# Fitting a two-helix minibinder to a DUF6933 domain

The target was a DUF6933 domain-containing protein from the Bacteroidota/Chlorobiota group. Its site posed a mixed chemical problem: leucines and aromatic rings lay among arginines and acidic side chains, so a binder had to cover greasy surface while accommodating charges of both signs. All structures and binding outcomes here were computed by a model, and none came from an experiment.

Target sequence: MLKTLIYATKKLLERAKKWETKALEDGLIREDGLLAAWYATYAIVEKQHVVVLVNDPTFLTVVIHVKEFKLNPAETMRAAIEPLLGDMQIDSNRIAKLLSAVESVRYLPTQNRSMVSRLDRVMLYVTWRIRDARSLPRINMEMTDELYKDGPAKQERVDDYQTPRSRLAAEPGLDAD

Starting binder sequence: MILKLAIEKRETLDILYEAYLKEKKENPKNSEEIKEKFIKKASEVEKTYRAKIEREKRREREQ

Computed backbone of the complex, before any changes:
């Protein structure tokens, strides 16, 4: 069974306990699918309560209002992700396959310091965009084209930079079926 | 051209981010002020490069 793992910061975990305690249950949890695992935090920016989620390994980013997310996390994530995949011109069958990994949500403490650092940086970029009065759907689209450097090398230029769009387009995970 | 501008923007933001991390480590009590300073600087860099990139996109379409 596919499960969506949300590796949540302390800020988000404390609030998620109030939303749904079953999603915090211990046990053997497996990640399947390219969009199954996310790092996430909670923030208040310009009186908007938001959850910011960053996919491991593509860095695809979605920002969702807490009032919608807390009611049905998986459905609101799918609704936020689907337009981004459509903009990448991914066909509907592949979109459905990718989104099939976004179901039953489970919250875990964060475990990967490099991903937490990336989430913190993403949060700064989301913050200034919200302050610039951009809609969340627009912010999500803009973050899809944010450049990330994959390696530690300091002098590489073009070949080291990838976007969430390019990383997701390069993943062969669905073709293995 | 457009890719070179995007890389320049990212390199500039990386420099600002490294300075932000250093300031936060050295002055943890002031972390909110340091964060706000970074956000202001980063948004100005983004605004500058967005204008440059949009100008280049228009020029390429009109040719």
């Amino acid at each position: 069974m596919l499960k969506t793992l949300i590796y949540a910061t302390k800020k988000l975990l404390e609030r998620a306990k109030k939303w749904e305690t079953k999603a915090l249950e211990d046990g053997l949890i497996r990640e399947d699918g390219l969009l199954a695992a996310w790092y996430a935090t909670y923030a208040i920016v310009e009186k908007q309560h938001v959850v910011v989620l960053v996919n491991d390994p593509t860095f695809l980013t979605v920002v969702i209002h807490v009032k919608e997310f807390k009611l049905n996390p998986a459905e609101t994530m799918r609704a936020a992700i689907e337009p981004l995949l459509g903009d990448m011109q991914i066909d509907s069958n592949r979109i459905a396959k990718l989104l099939s990994a976004v179901e039953s949500v489970r919250y875990l403490p964060t475990q990967n310091r490099s991903m937490v650092s990336r989430l913190d940086r993403v949060m700064l970029y989301v913050t200034w965009r919200i302050r610039d009065a951009r809609s969340l759907p627009r912010i999500n689209m803009e973050m899809t084209d944010e450049l990330y450097k994959d390696g530690p090398a300091k002098q590489e230029r073009v070949d080291d930079y990838q976007t969430p769009r390019s990383r997701l387009a390069a993943e062969p995970g669905l073709d293995a079926d | 051209m457009i890719l070179k501008l995007a890389i320049e923007k990212r390199e500039t933001l990386d420099i600002l981010y490294e300075a932000y991390l250093k300031e936060k480590k050295e002055n943890p009590k002031n972390s909110e002020e340091i964060k706000e300073k970074f956000i202001k600087k980063a948004s100005e860099v983004e605004k500058t490069y967005r204008a440059k990139i949009e100008r280049e996109k228009r020029r390429e379409r009109e040719q």

The binder had 63 residues, so every residue numbered above 100 below belongs to the target. A script chose the substitutions, and each mutant was built on and compared with the baseline, the best design up to that point.

## The two helical faces

Predicted affinity for D14N, Y17R and I39T together was compromised. In the starting binder, Asp14 formed a salt bridge with target Arg121, Tyr17 lay against Arg121 and Leu124, and Ile39 covered Leu124, Thr127 and Trp128. The mutant docked differently: Asn14 grazed Leu147, Arg17 reached Tyr161, and Thr39 moved to Arg157 and Val158. Removing an acid and two hydrophobic contacts at once probably destabilized the original arrangement.

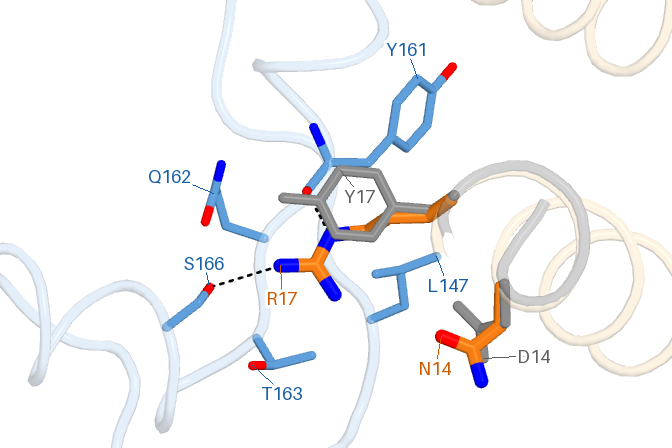
Y17R and D14N near target Leu147 and Tyr161, with the old binder laid onto the new pose; in close-ups, old side chains are gray, new ones orange and target residues blue. Here and below, any dashes link polar atoms that lie close in one sampled model; the text follows the consensus of the predictions, so the two can differ.

For the I7T, L13M and R50L mutant, expected binding was weaker than the baseline's. Binder Ile7 had touched target Val158 and Tyr161, whereas the smaller, polar Thr7 kept only Val158. Met13 lacked the backbone hydrogen bond from Leu13 to Arg121, and Leu50 found no lasting partner. Relief of the like-charge pairing between Arg50 and Arg134, and a new Asp14 hydrogen bond to Tyr161, apparently did not compensate.

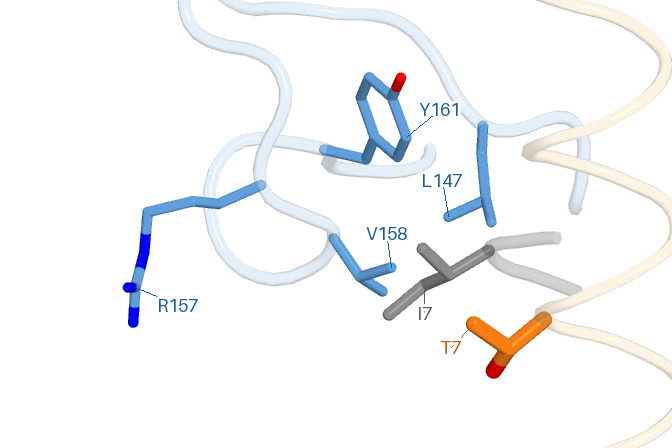
I7T with target Leu147, Arg157, Val158 and Tyr161.

E11Q with S43T was computed as a loss. Binder Glu11 had only brushed target Tyr161, while Ser43 sat against Trp128. The model could not place the mutant reliably, so its contacts offered no explanation. Threonine's extra methyl might have crowded the tryptophan, but that substitution was never tested alone.

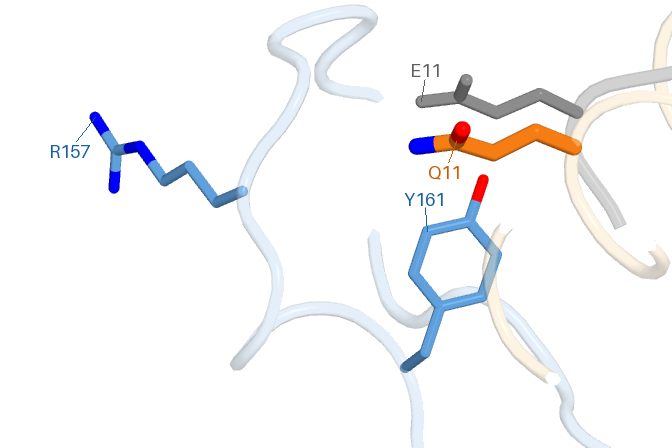
E11Q with target Arg157 and Tyr161.

After I39K and E46Y, the binder showed a large loss in predicted affinity. Binder Ile39 and Glu46 had both contacted target Trp128, and Glu46 had also paired with Arg129. No trustworthy complex emerged. Putting a positive charge on a hydrophobic patch while removing an acid from an arginine-rich helix was a plausible cause.

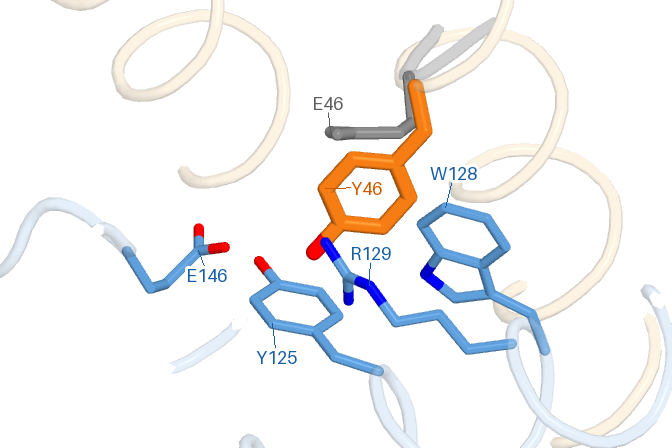
E46Y near target Trp128, Arg129 and Glu146, with the mutant laid onto the baseline's pose.

## Helix 1 and its neighbours

When introduced into this binder, K9R improved modelled binding. Binder Lys9 had held no persistent contact, but Arg9 formed a salt bridge with target Glu146. The longer reach and broad guanidinium group seemed to outweigh both the nearby positive charge of Arg129 and the loss of Arg10's contact with Tyr148. K9R was carried forward.

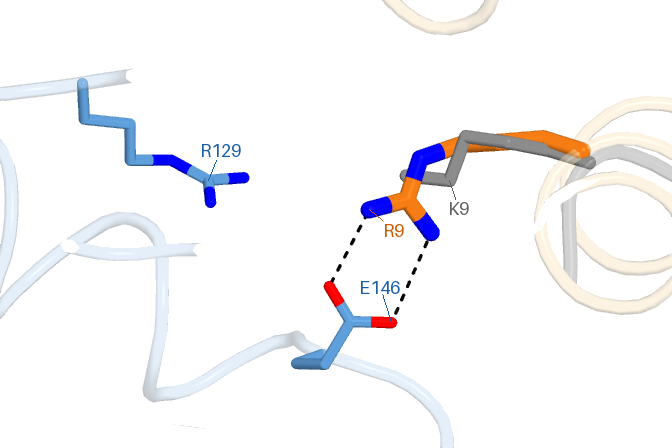
K9R with target Arg129 and Glu146.

With Y17F and E36F, the binder was predicted to bind worse. Binder Phe17 kept the tyrosine's contacts with target Arg121 and Leu124, while Phe36 merely leaned on Arg131, where Glu36 had made a salt bridge. Glu18 picked up a bridge to Arg121, and Leu13 lost its backbone bond there. The missing charge pair at position 36 was a likely cost, though the tyrosine hydroxyl may also have mattered.

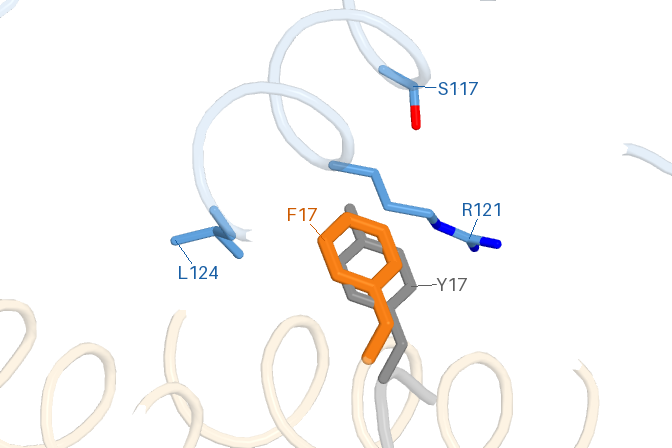
Y17F with target Ser117, Arg121 and Leu124.

Predicted affinity for L13Y was severely compromised. In the baseline, binder Leu13 touched target Tyr125 and hydrogen-bonded to Arg121 through its backbone. Tyr13 kept only the Tyr125 contact. The Arg9 bridge to Glu146 also broke, and Glu46 switched from Arg129 to Arg134. These scattered changes suggested that the ring was too bulky and shifted both helices.

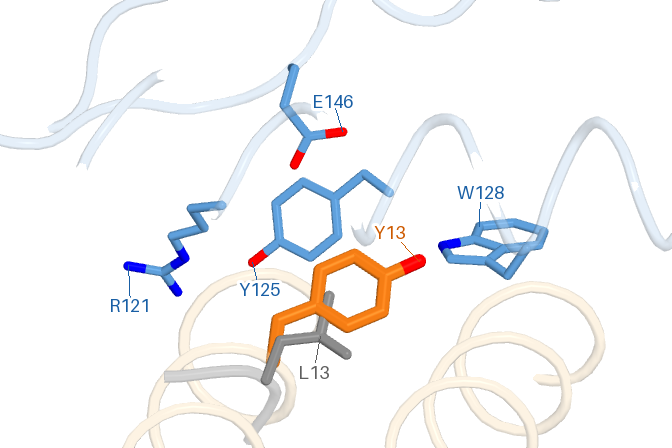
L13Y with target Arg121, Tyr125, Trp128 and Glu146.

For the L3M and D14L mutant, expected binding was far weaker than the baseline's. Binder Leu3 had rested on target Val158, and Asp14 had paired with Arg121. The mutant's placement was too uncertain to interpret. Leucine cannot balance an arginine's charge, which made D14L the likelier culprit, without excluding L3M.

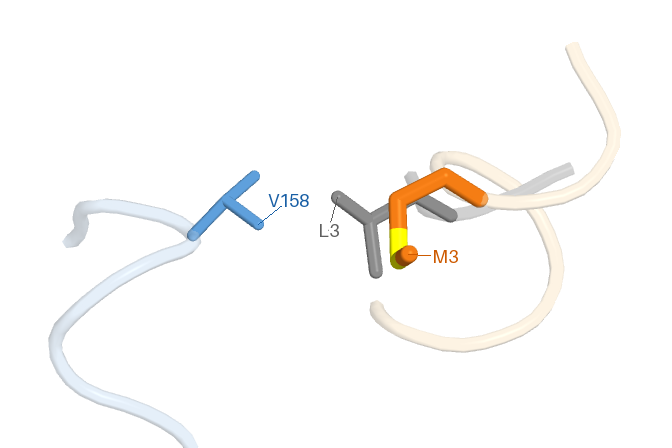
L3M with target Val158.

## The tryptophan patch

I39L with A42G was computed as a large gain. Binder Ile39 had been touching target Thr127 and Trp128, whereas Leu39 lay on Leu124 and Thr127. Ala42 had made no lasting contact, and Gly42 only skimmed Trp128. Leu13 and Phe38, however, both now packed against that tryptophan, while Phe38 left Tyr125 and Ile7 left Val158.

Removing a methyl group and moving a branch point may have let the indole ring settle between the binder's helices. Neither substitution was isolated, and both were kept.

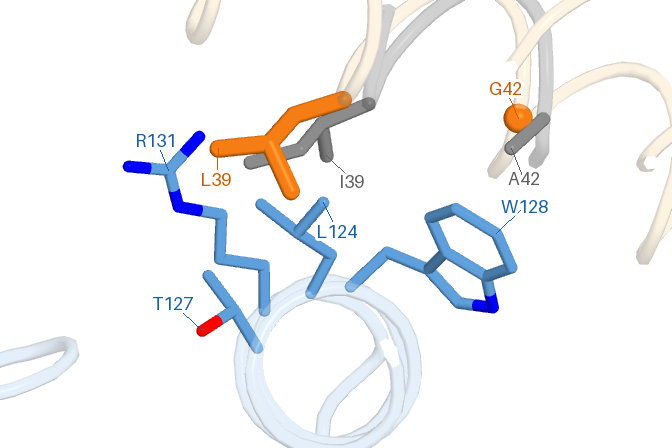
I39L and A42G with target Leu124, Thr127, Trp128 and Arg131.

## Around Arg121 and the Leu147 loop

After D14T, the binder showed a loss in predicted affinity. Binder Thr14 still hydrogen-bonded to target Arg121, but the aspartate's salt bridge was gone. New contacts from Ile7 to Val158 and Glu11 to Tyr161 did not make up the difference, suggesting that a neutral hydroxyl was a poor substitute for the charge.

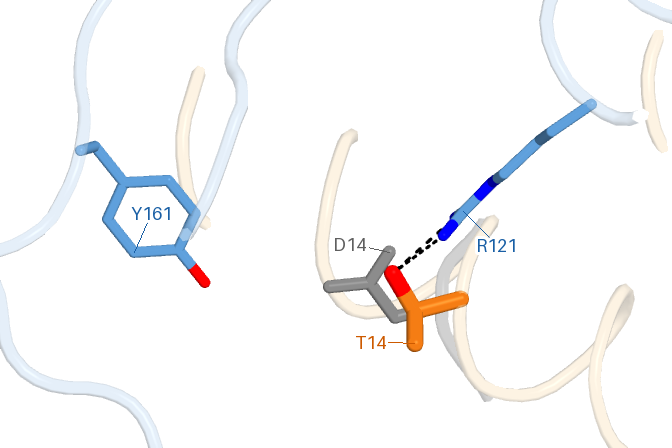
D14T with target Arg121 and Tyr161.

Introduced alone, A6M impaired modelled binding. Binder Ala6 had lightly touched target Leu147, and Met6 only skimmed Leu147 and Asp145. Arg10, one helical turn away, lost its packing against Tyr161. The longer side chain may have disturbed this neighbour while gaining little itself.

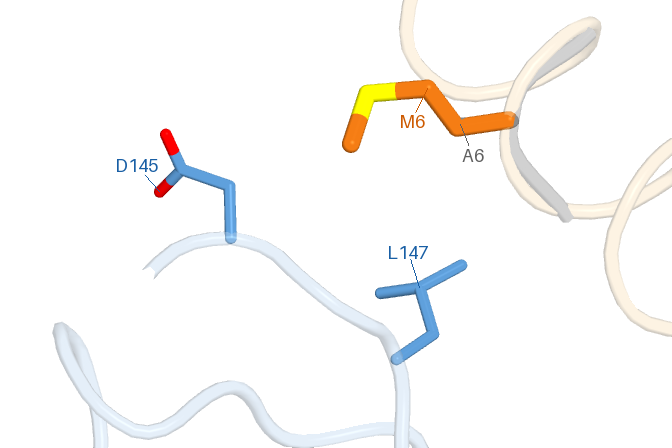
A6M with target Asp145 and Leu147.

With R10Q, E11Q and E36A, the binder was predicted to bind much worse. Binder Arg10 had bridged to target Glu146 and hydrogen-bonded to the Leu147 backbone, despite lying near Arg121. Gln10 lost both bonds, gained one to Tyr125, and kept the packing on Leu147 and Tyr161. Gln11 settled more closely on Tyr161, but Ala36 gave up Arg131. Losing two salt bridges and a backbone bond together probably accounted for the drop.

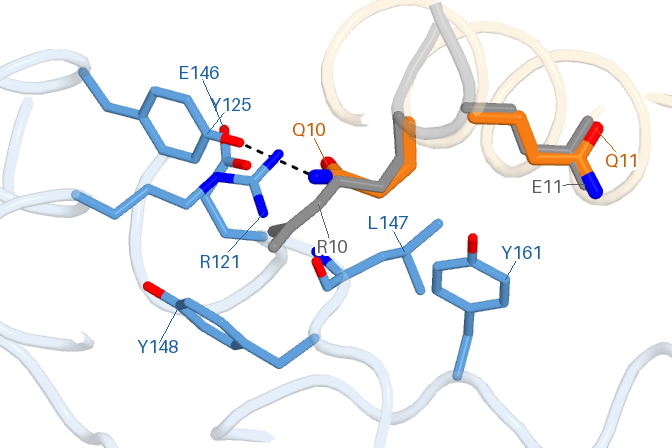
R10Q and E11Q with target Arg121, Tyr125, Glu146, Leu147 and Tyr161.

Predicted affinity for Y17L was severely compromised. Binder Leu17 hardly reached target Arg121 and Leu124, which the tyrosine had covered. Tyr20, Lys35 and Leu39 all came away from Leu124 too, and Leu39 turned to Trp128. The broad ring seemed to support the whole cluster around Leu124 in a way that a smaller aliphatic group could not.

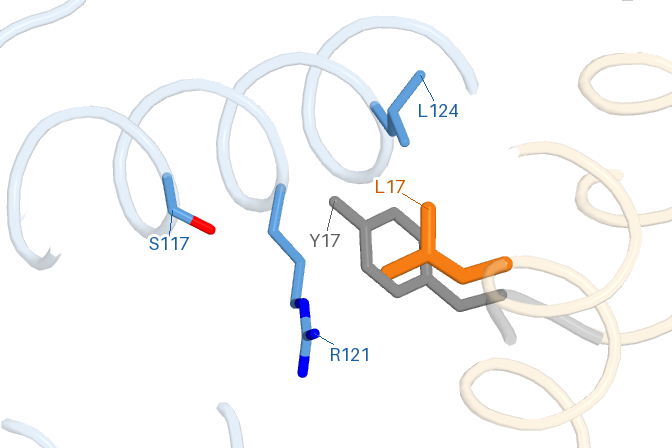
Y17L with target Ser117, Arg121 and Leu124.

For the D14E mutant, expected binding was weaker than the baseline's. Binder Glu14 preserved the salt bridge to target Arg121, and Leu3, Arg10 and Glu11 each added a contact, so the contacts did not explain the result. The longer, more flexible acid may have fitted the spacing less well.

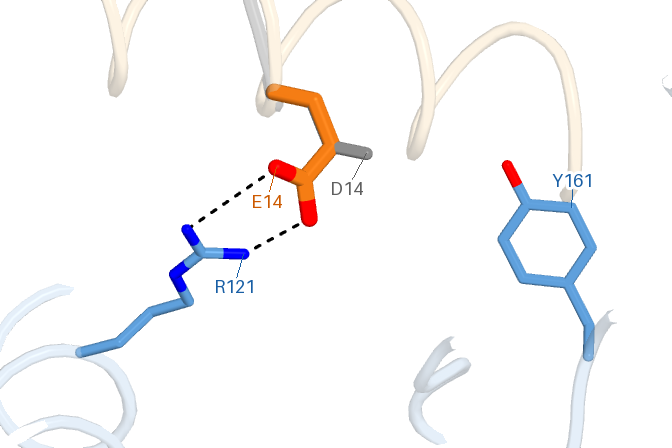
D14E with target Arg121 and Tyr161.

R10V with F38I was computed as a loss. Binder Val10 retained the packing on target Leu147 and Tyr161 but could make neither of the arginine's polar bonds. Ile38 kept Leu124 and lost the phenylalanine's contact with Trp128. Ser43 also left Trp128, and Tyr20 and Lys35 left Leu124, although Leu39 gained contacts with the tryptophan. Either smaller side chain could have loosened the interface.

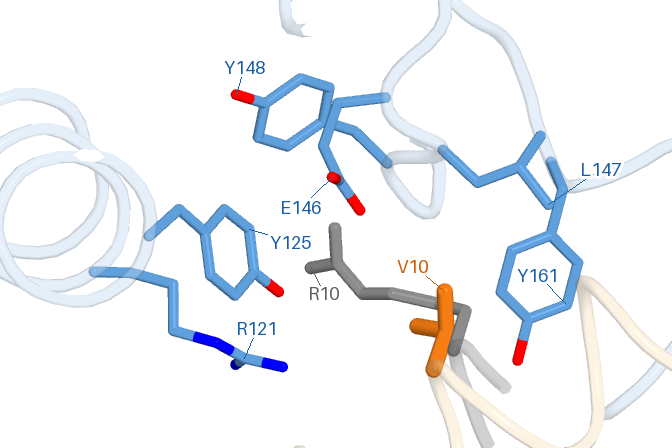
R10V with target Arg121, Glu146, Leu147 and Tyr161.

## The charged rim and flanking contacts

After A6M, R10H and E46D, the binder showed a gain in predicted affinity. Binder Met6 again only skimmed target Asp145 and Leu147. His10 gave up the Glu146 salt bridge and escaped the like-charge pairing with Arg121. It kept the packing on Leu147 and Tyr161 and, unlike glutamine or valine, the hydrogen bond to the Leu147 backbone.

On helix 2, Asp46 stayed against Trp128 and bridged both Arg129 and Arg134, where Glu46 had bridged only Arg129, although it now lay near Glu142. Leu39 added a contact with Trp128, and Lys47 one with Asp132. Since A6M alone had been unfavorable, the benefit probably came from the other substitutions or from the combination. All three were carried forward.

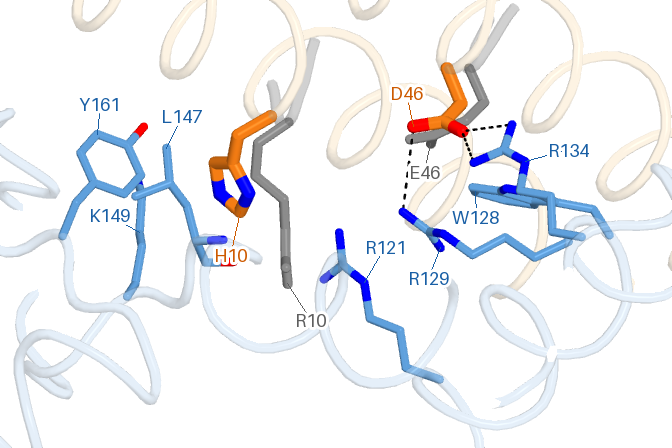
R10H and E46D with target Arg121, Trp128, Arg129, Arg134, Leu147 and Tyr161.

Together, K35A, K40R and V45T had essentially no effect on modelled binding. Binder Ala35 lost the lysine's contact with target Leu124, and Lys47 came away from Asp132. Positions 40 and 45 made no lasting contact before or after. The Lys35 contact therefore appeared dispensable, and the baseline was retained.

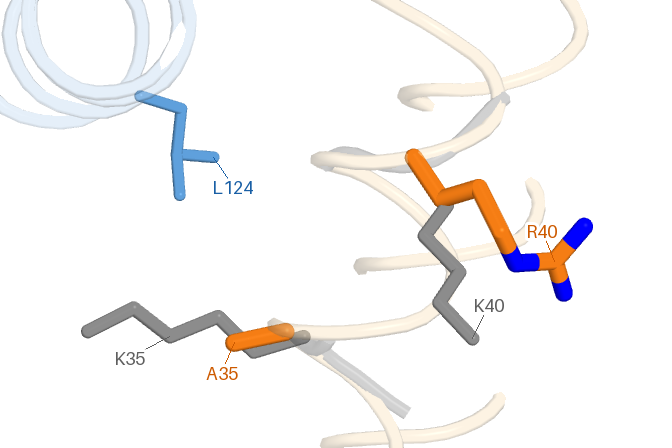
K35A and K40R, shown with target Leu124.

With I7V, R9K and Y20W, the binder was predicted to bind worse. Binder Val7 still touched target Tyr161, Lys9 still bridged to Glu146, and Trp20 still lay on Leu124, while Leu3 gained Val158. With the partners preserved, the contacts gave no clear cause. The result was consistent with the earlier preference for arginine at position 9, but did not isolate it.

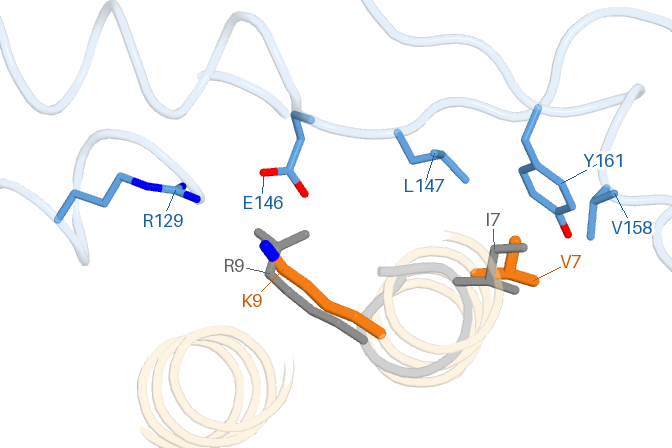
R9K and I7V with target Arg129, Glu146, Leu147, Val158 and Tyr161.

## What the target favored

The best design carried A6M, K9R, R10H, I39L, A42G and E46D. Its interface was modelled with confidence, and it was predicted to bind far better than the starting binder.

Final binder sequence: MILKLMIERHETLDILYEAYLKEKKENPKNSEEIKEKFLKKGSEVDKTYRAKIEREKRREREQ

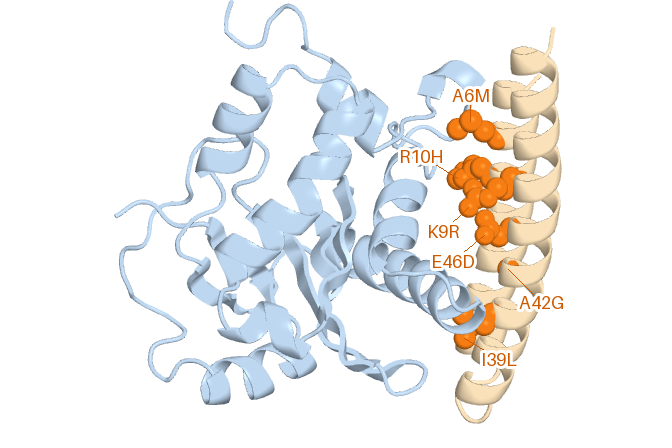
The whole final complex, with the target pale blue, the binder pale orange and side chains that differ from the start as orange spheres.

The predictions favored a closely fitted hydrophobic centre over target Leu124 and Trp128. On the binder, this meant leucine at position 13, a tyrosine ring at 17, phenylalanine at 38, and leucine at 39 paired with glycine at 42, with a small serine at 43. Size appeared to matter in both directions, since enlarging position 13 and shrinking position 17 each caused a large predicted loss.

Around that centre, they favored binder acids facing the target's arginines: Asp14 for Arg121, Glu36 for Arg131, and Asp46 for Arg129 and Arg134. The evidence was firmest at position 14, where even glutamate fell short. Toward the target's loops, they favored Arg9 opposite Glu146, Ile7 against Tyr161, and a residue at position 10, such as histidine, that could both pack and hydrogen-bond to the Leu147 backbone.

Binder positions 35, 40 and 45 appeared tolerant. The changes to avoid, on these predictions, were neutralizing the acids that faced arginines, placing polar or charged groups at position 39, and altering side-chain bulk at positions 13 and 17.